Mutations in a nanobody directed at UPF0201 protein HYG87_01205

The target sequence, from Methanobacterium, was: MQCSLKVYTRVNPTEDPEKVKKAITNIFKPGEMEIGSSNITLHAGIDSLLKLKEDLEQRKIRSCARSVMKVQGNKISFMLSKQAALVDVVNLLESDSPLGELEVEITTSDVEGLLNWLAPDIEDDY

The starting nanobody (VHH) sequence was: QVQLQESGGGTVQPGGSLKLSCSAAPERNSSIFSMGWFRQAPGQEREFVAGILWDDGDAYYADSVKGRFTISRDNAMNAVYLQMNSVKAEDTAVYYCAAVLTIYRGGGSYRYFYWGQGTQVTVSS

Here is the predicted structure of the unmutated complex.
């Protein structure tokens, strides 16, 4: 199974860029980072989703994650709290935040296969 | 296994204050990376409230509590505190202490997440 992962976030003037990088790398490892003047973007593959998969399982939020993740065509989109990620915690968000969040986009030819791998619906799994 | 001991829950009037406490007993081959608080209201998922990094004390908050709640730590006691001010009805929930520990095993280090047992906070007239 192959995918392209993109994680985008703003670096607000009051934020430390190194800490914003940590918010991303706490959740998504490893990957290539683009450091812009006011934003950071991570580009990665499926291996960078392994930690997120484990975190969703440990917190028992896979069903909630499934309902929050949005599918359009071959893309899966969702947001994570940047504040929670700074303390190495996955917290899925339903709405935007004034400080900006981690905007996650996964592109894959097998959307359902990836969703079932990343955040299986417990009721469907056995 | 790591034990988290929570205290301080109870009933408080709207606009009032309450302080939650949690202590950790990490094992010899581990250290605290961060500690914090989640909450869960009936029929809802657990949500992040606040967290604090152990090395520098930097604190992070959910938007819904920012400016009203303060998280702090005591390194000597391995304890984290949540000062809840200006409480609202929507703050009614079971509050869970949480810890992220770095575990040193086999020449590597790994981060693991641990839950406390929860303590009830009820905001009512």
């Amino acid at each position: 199974m192959q995918c392209s992962l993109k994680v985008y976030t703003r670096v607000n003037p009051t934020e430390d860029p190194e800490k914003v990088k940590k918010a991303i790398t706490n959740i998504f490892k490893p990957g290539e980072m683009e450091i812009g003047s006011s934003n950071i973007t991570l580009h990665a593959g499926i291996d960078s989703l392994l930690k997120l998969k484990e975190d969703l399982e440990q917190r028992k939020i896979r069903s909630c994650a499934r309902s929050v993740m949005k599918v359009q065509g071959n893309k899966i989109s969702f947001m994570l709290s940047k504040q929670a990620a700074l303390v190495d915690v996955v917290n899925l968000l339903e709405s935007d935040s004034p400080l900006g969040e981690l905007e996650v986009e996964i592109t894959t030819s097998d959307v359902e296969g990836l969703l079932n791998w990343l955040a299986p619906d417990i009721e469907d799994d056995y | 296994q790591v034990q988290l001991q929570e205290s301080g829950g109870g009933t408080v009037q709207p606009g009032g204050s309450l302080k939650l406490s949690c202590s950790a007993a990490p094992e010899r081959n581990s250290s605290i990376f961060s500690m914090g608080w989640f909450r869960q209201a009936p029929g809802q998922e657990r949500e992040f409230v606040a967290g604090i990094l152990w090395d520098d004390g930097d604190a992070y908050y959910a938007d819904s509590v920012k400016g009203r709640f303060t998280i702090s730590r005591d390194n000597a006691m391995n304890a984290v505190y949540l000062q809840m001010n200006s409480v609202k009805a929507e703050d009614t929930a079971v509050y869970y202490c949480a810890a992220v520990l770095t575990i040193y095993r086999g020449g590597g280090s790994y981060r693991y997440f641990y839950w406390g047992q929860g303590t009830q906070v009820t905001v009512s007239s």

The site centred on the target's Val87, which lay against binder Phe33, Ser34, Phe48, Leu53 and Tyr60, while target Lys19, Arg59 and Asp88 supplied charged groups nearby. Numbering is sequential along each chain and follows no antibody scheme. All structures and binding outcomes were computed, not measured. Each candidate was compared with the template, the best design up to that point.

R111Y greatly reduced predicted binding. In CDR3, Arg111 had formed a salt bridge with target Asp88 and a hydrogen bond with Asn26. The candidate could not be placed reliably, possibly because neutral tyrosine cannot replace the charge pair.

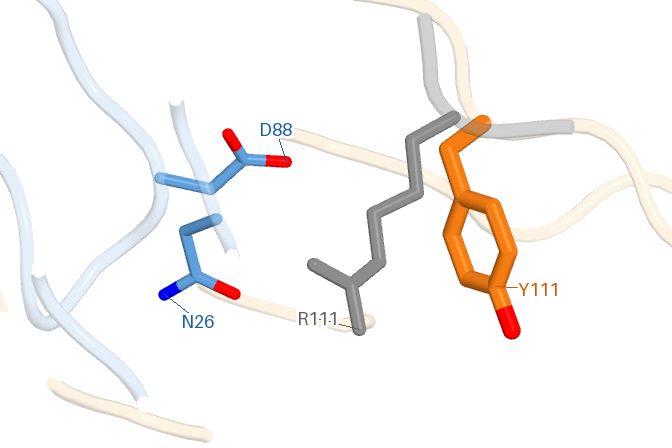
R111Y overlaid on the template's pose near target Asn26 and Asp88, with the old side chain gray, the new one orange and target residues blue. Throughout, dashed lines are the polar contacts of just the one model drawn; the discussion ignores those that don't recur across predictions.

S34G/V100F, compared with the template, produced much looser predicted binding. Ser34 in CDR1 had rested on target Val87 and hydrogen-bonded to its backbone, while Val100 in CDR3 only grazed target residues 87 to 89. No dependable complex emerged, and either the missing hydroxyl or the added bulk could have been responsible.

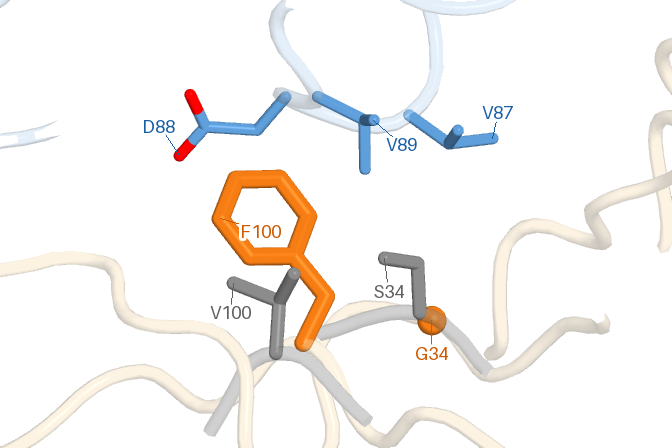
S34G/V100F overlaid on the template's pose near target Val87, Asp88 and Val89.

Given V100R/Y110R, predicted binding rose. Unlike valine, Arg100 formed salt bridges with target Asp55 and Asp88, packed against Asp88 and hydrogen-bonded to its backbone, although it also approached the like-charged Lys51. Arg110 brushed target Glu54, where tyrosine had made no steady contact, and binder Arg111 lost its bond to Asn26. Positive charge appeared to suit this acidic patch, though neither mutation was tested alone. The candidate became the template.

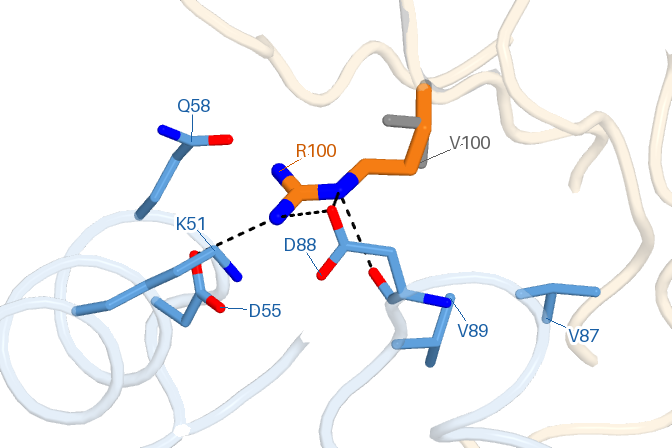
V100R with target Lys51, Asp55 and Asp88.

The F33K variant was expected to bind less strongly. Phe33 in CDR1 had covered target Val87 and Asp88, whereas lysine found no lasting partner. Binder Arg111 gained a salt bridge to target Asp55, but binder Asp56 lost one to Lys19. Ring packing seemed more useful here than another positive charge.

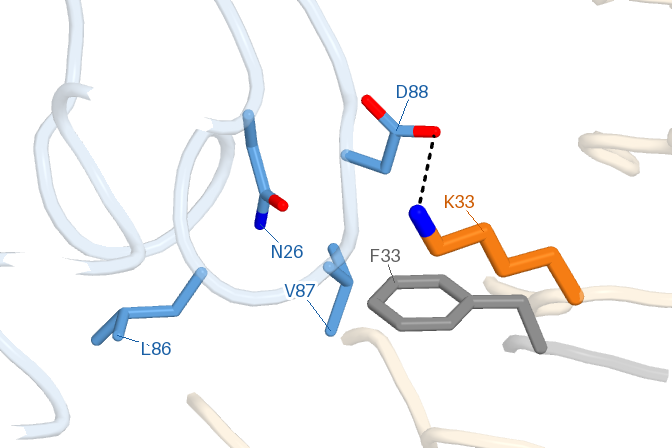
F33K with target Val87 and Asp88.

With S34D/F113A, the binder was predicted to grip the target far worse. Ser34 had bonded to the backbone of target Val87, and Phe113 in CDR3 had lain against Arg59 with a backbone hydrogen bond to Gln58. The binding mode became uncertain, leaving both the charge beside Val87 and the missing ring as possible causes.

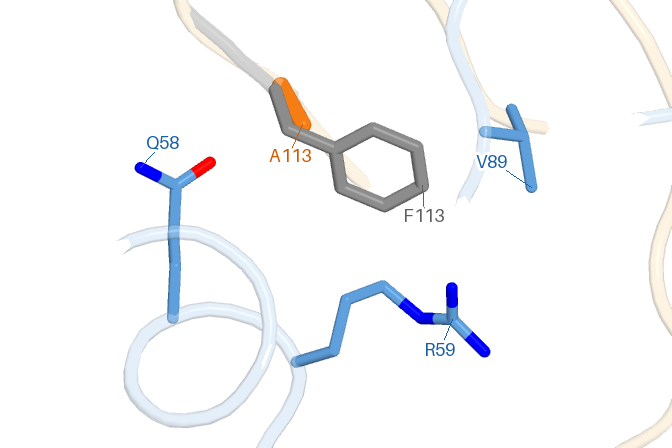
F113A overlaid on the template's pose near target Gln58, Arg59 and Val89.

Y112K boosted predicted binding. Both the old and the new CDR3 side chain only skimmed target Gln58, so local contacts did not explain the gain. Elsewhere, binder Asp63 left the like-charged target Glu101 and hydrogen-bonded to Ser97, binder Lys66 met Leu99, and binder Phe48 lost its packing on Gln83. The mutation was carried forward.

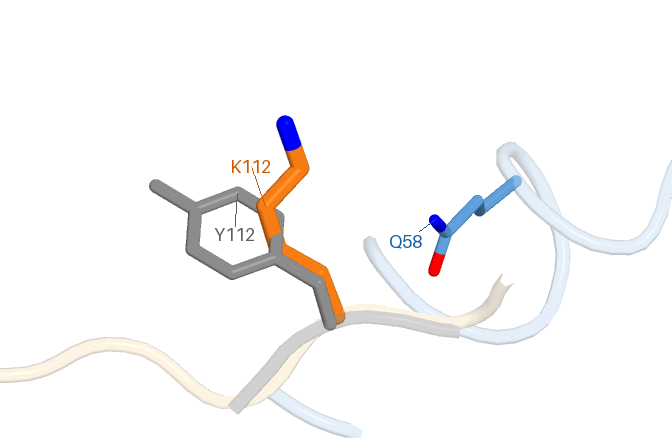
Y112K with target Gln58.

Relative to the new template, Y60W produced much looser predicted binding. Tyr60 in CDR2 had nestled against target Gln83, Leu86 and Val87. The candidate had no trustworthy placement, suggesting that the larger indole did not fit this surface.

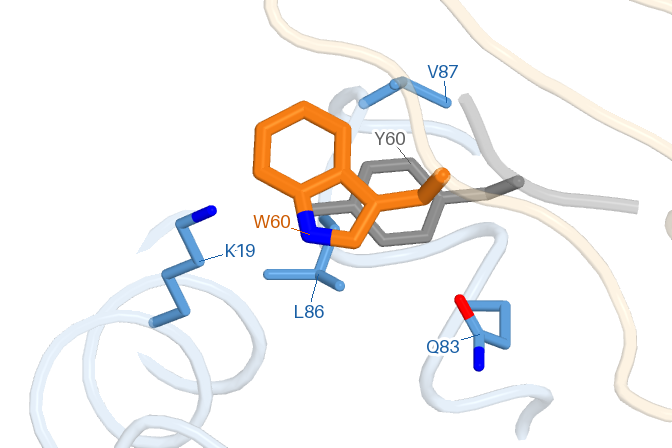
Y60W with target Gln83, Leu86 and Val87.

Predicted binding dropped with F113D. Aspartate kept the backbone hydrogen bond to target Gln58 but gave up the ring's packing on Arg59 and Val89. Binder Phe33 and Ser34 also lost hold of target Val87. Despite its charge, Arg59 apparently favored a ring over a short acid at this position.

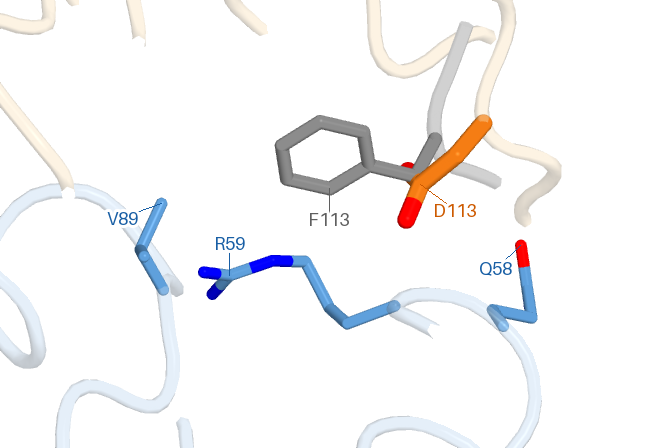
F113D with target Gln58, Arg59 and Val89.

The L53S variant probably bound less strongly, according to the prediction. Leu53 in CDR2 had pressed against target Val87, which serine scarcely reached. Binder Asp55 gained a salt bridge to target Lys22, but binder Asp63 and Lys66 lost their contacts with Ser97 and Leu99. Reduced nonpolar cover of Val87 was a plausible cause.

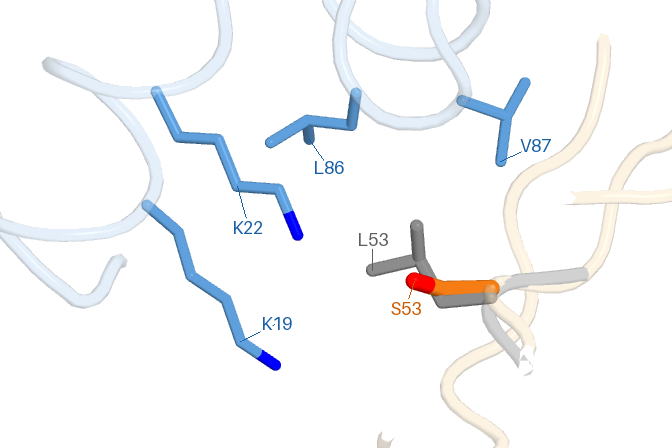
L53S with target Lys22 and Val87.

With G51S, the modelled grip on the target was far worse. Gly51 in CDR2 had lain at the fringe of contact with target Val87, and the candidate adopted no convincing pose. There may have been no room for even a small side chain.

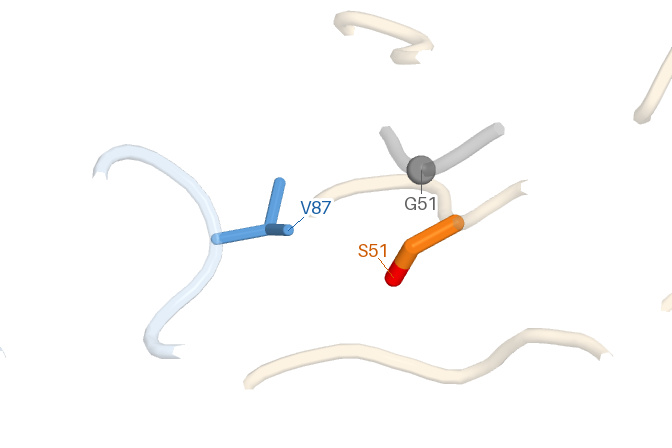
G51S with target Val87.

L53I/F113I reduced predicted binding, and the binder shifted on the target. Ile53 still packed against target Val87, while Ile113 met Gln58 and Val89 but lost the Arg59 packing and the backbone bond to Gln58. A new salt bridge from binder Arg110 to target Glu54 came with lost contacts at Lys19 and Ser97. Nonpolar character alone seemed insufficient, though the two effects could not be separated.

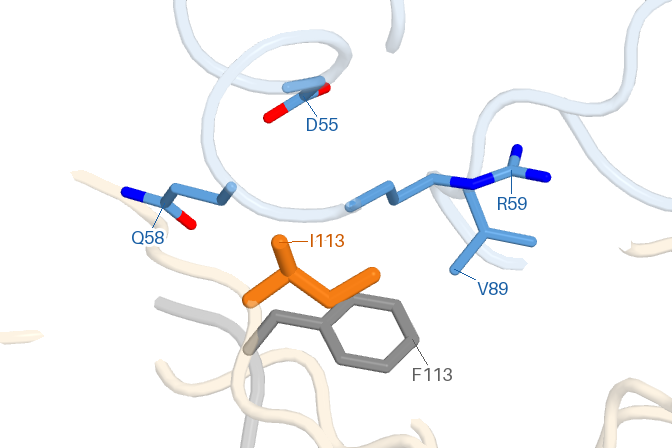
F113I with target Gln58, Arg59 and Val89.

I52F, set against the template, produced much looser predicted binding. Either residue at this CDR2 position made only glancing contact with target Val87. However, binder Leu53 came off Val87, Asp56 off Lys19 and Asp63 off Ser97, suggesting that the ring disturbed the surrounding loop.

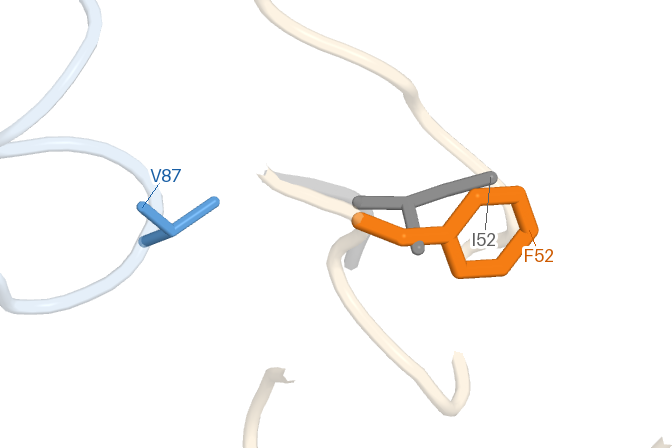
I52F with target Val87.

Given F33M, computed binding dropped. Like lysine, methionine failed to keep the ring's contacts with target Val87 and Asp88. Binder Ser34 also stopped packing on Val87, and binder Asp56 lost its salt bridge to Lys19. A flexible chain, charged or not, thus appeared a poor substitute for the flat ring.

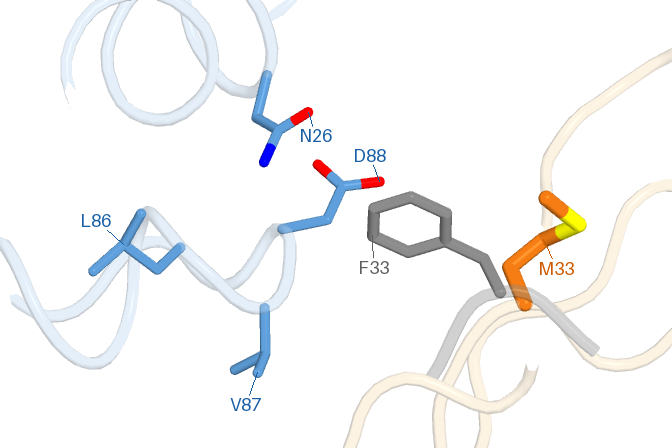
F33M with target Val87 and Asp88.

The G51R/L53M variant was expected to bind far less strongly. Gly51 had grazed target Val87 and Leu53 had packed against it, but the candidate could not be positioned with confidence. Crowding at position 51 would agree with G51S, although the methionine may have contributed.

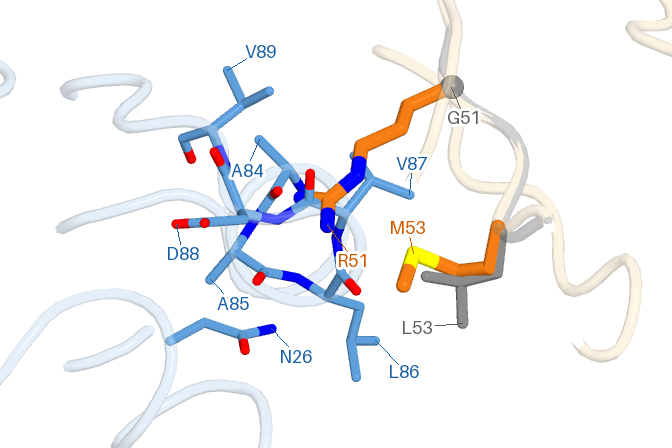
G51R/L53M overlaid on the template's pose near target Leu86, Val87 and Asp88.

With F113Y, the binder was predicted to grip the target better. Tyrosine retained the packing on target Arg59 and Val89 and the backbone bond to Gln58. It added packing on Asp55 and Gln58 and a hydrogen bond to the Val90 backbone, presumably through its hydroxyl. Binder Arg46 bonded to target Arg59 and Arg110 paired with Glu54, while binder Asp56 lost Lys19 and Arg100 packed less against Asp88. This candidate became the template.

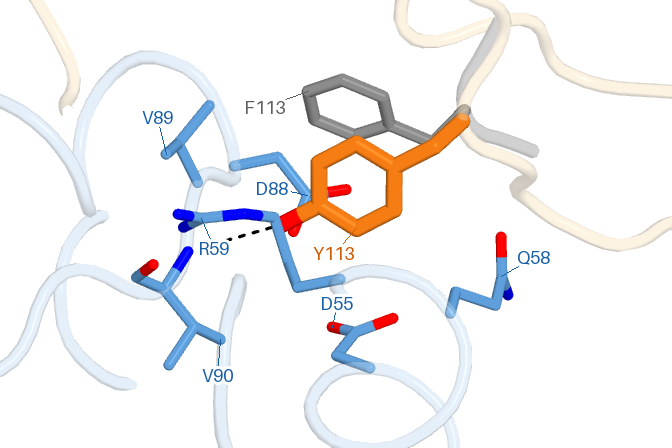
F113Y with target Gln58, Arg59, Val89 and Val90.

R100E/R110N sharply reduced predicted binding. Arg100 had bridged target Asp55 and Asp88, and Arg110 had paired with Glu54. No reliable complex was obtained, consistent with removing two positive charges and placing an acid against an acidic patch.

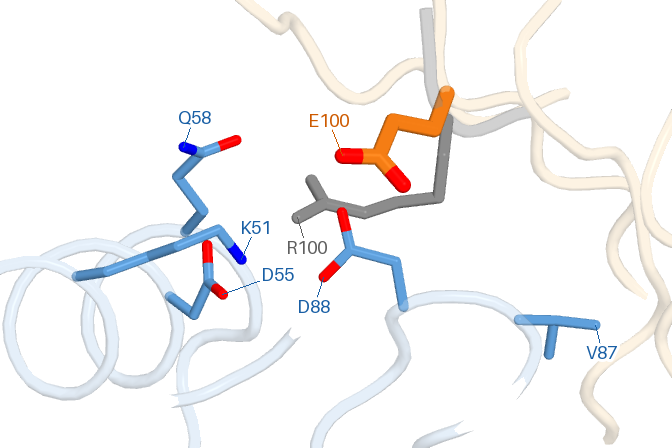
R100E overlaid on the template's pose near target Lys51, Asp55 and Asp88.

S34W/R111A produced much looser predicted binding than the template. It removed both the serine bonded to target Val87 and the arginine paired with Asp88, and the pose became uncertain. Either the bulky indole or the lost charge could have accounted for this.

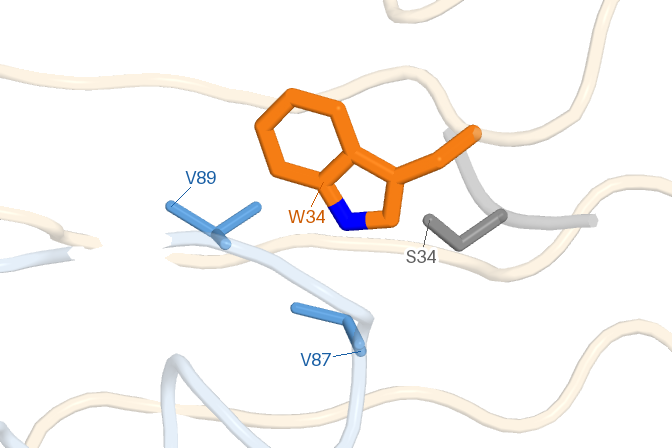
S34W with target Val87 and Val89.

The best design overall carried V100R/Y110R/Y112K/F113Y. It had a confidently modelled interface and was predicted to bind far better than the starting nanobody.

Its sequence was: QVQLQESGGGTVQPGGSLKLSCSAAPERNSSIFSMGWFRQAPGQEREFVAGILWDDGDAYYADSVKGRFTISRDNAMNAVYLQMNSVKAEDTAVYYCAARLTIYRGGGSRRKYYWGQGTQVTVSS

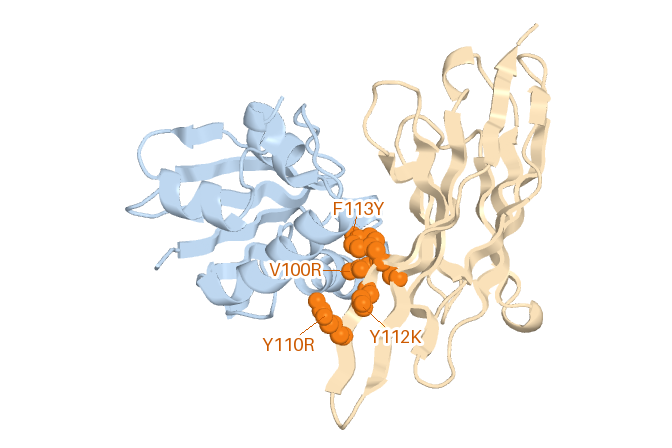
The final complex, with the target pale blue, the binder pale orange and side chains that differ from the start as orange spheres.

The predictions favored close nonpolar cover of target Val87 by binder Phe33, Leu53 and Tyr60, alongside the unmutated framework Phe48. They favored arginines at binder positions 100, 110 and 111, facing the target's acidic Glu54, Asp55 and Asp88. At binder position 113 they favored an aromatic ring across target Arg59 and Val89, preferably tyrosine, which also reached the Val90 backbone. Binder Lys112 was preferred to tyrosine for reasons that remained unclear.

The changes to avoid, by the same predictions, were flexible chains at binder position 33, a small polar residue at 53, nonaromatic residues at 113, added bulk at 51, 52 or 60, and loss of the CDR3 arginines. Binder Ser34, with its hydrogen bond to the target's Val87 backbone, also appeared worth keeping, although it was only ever replaced together with another residue.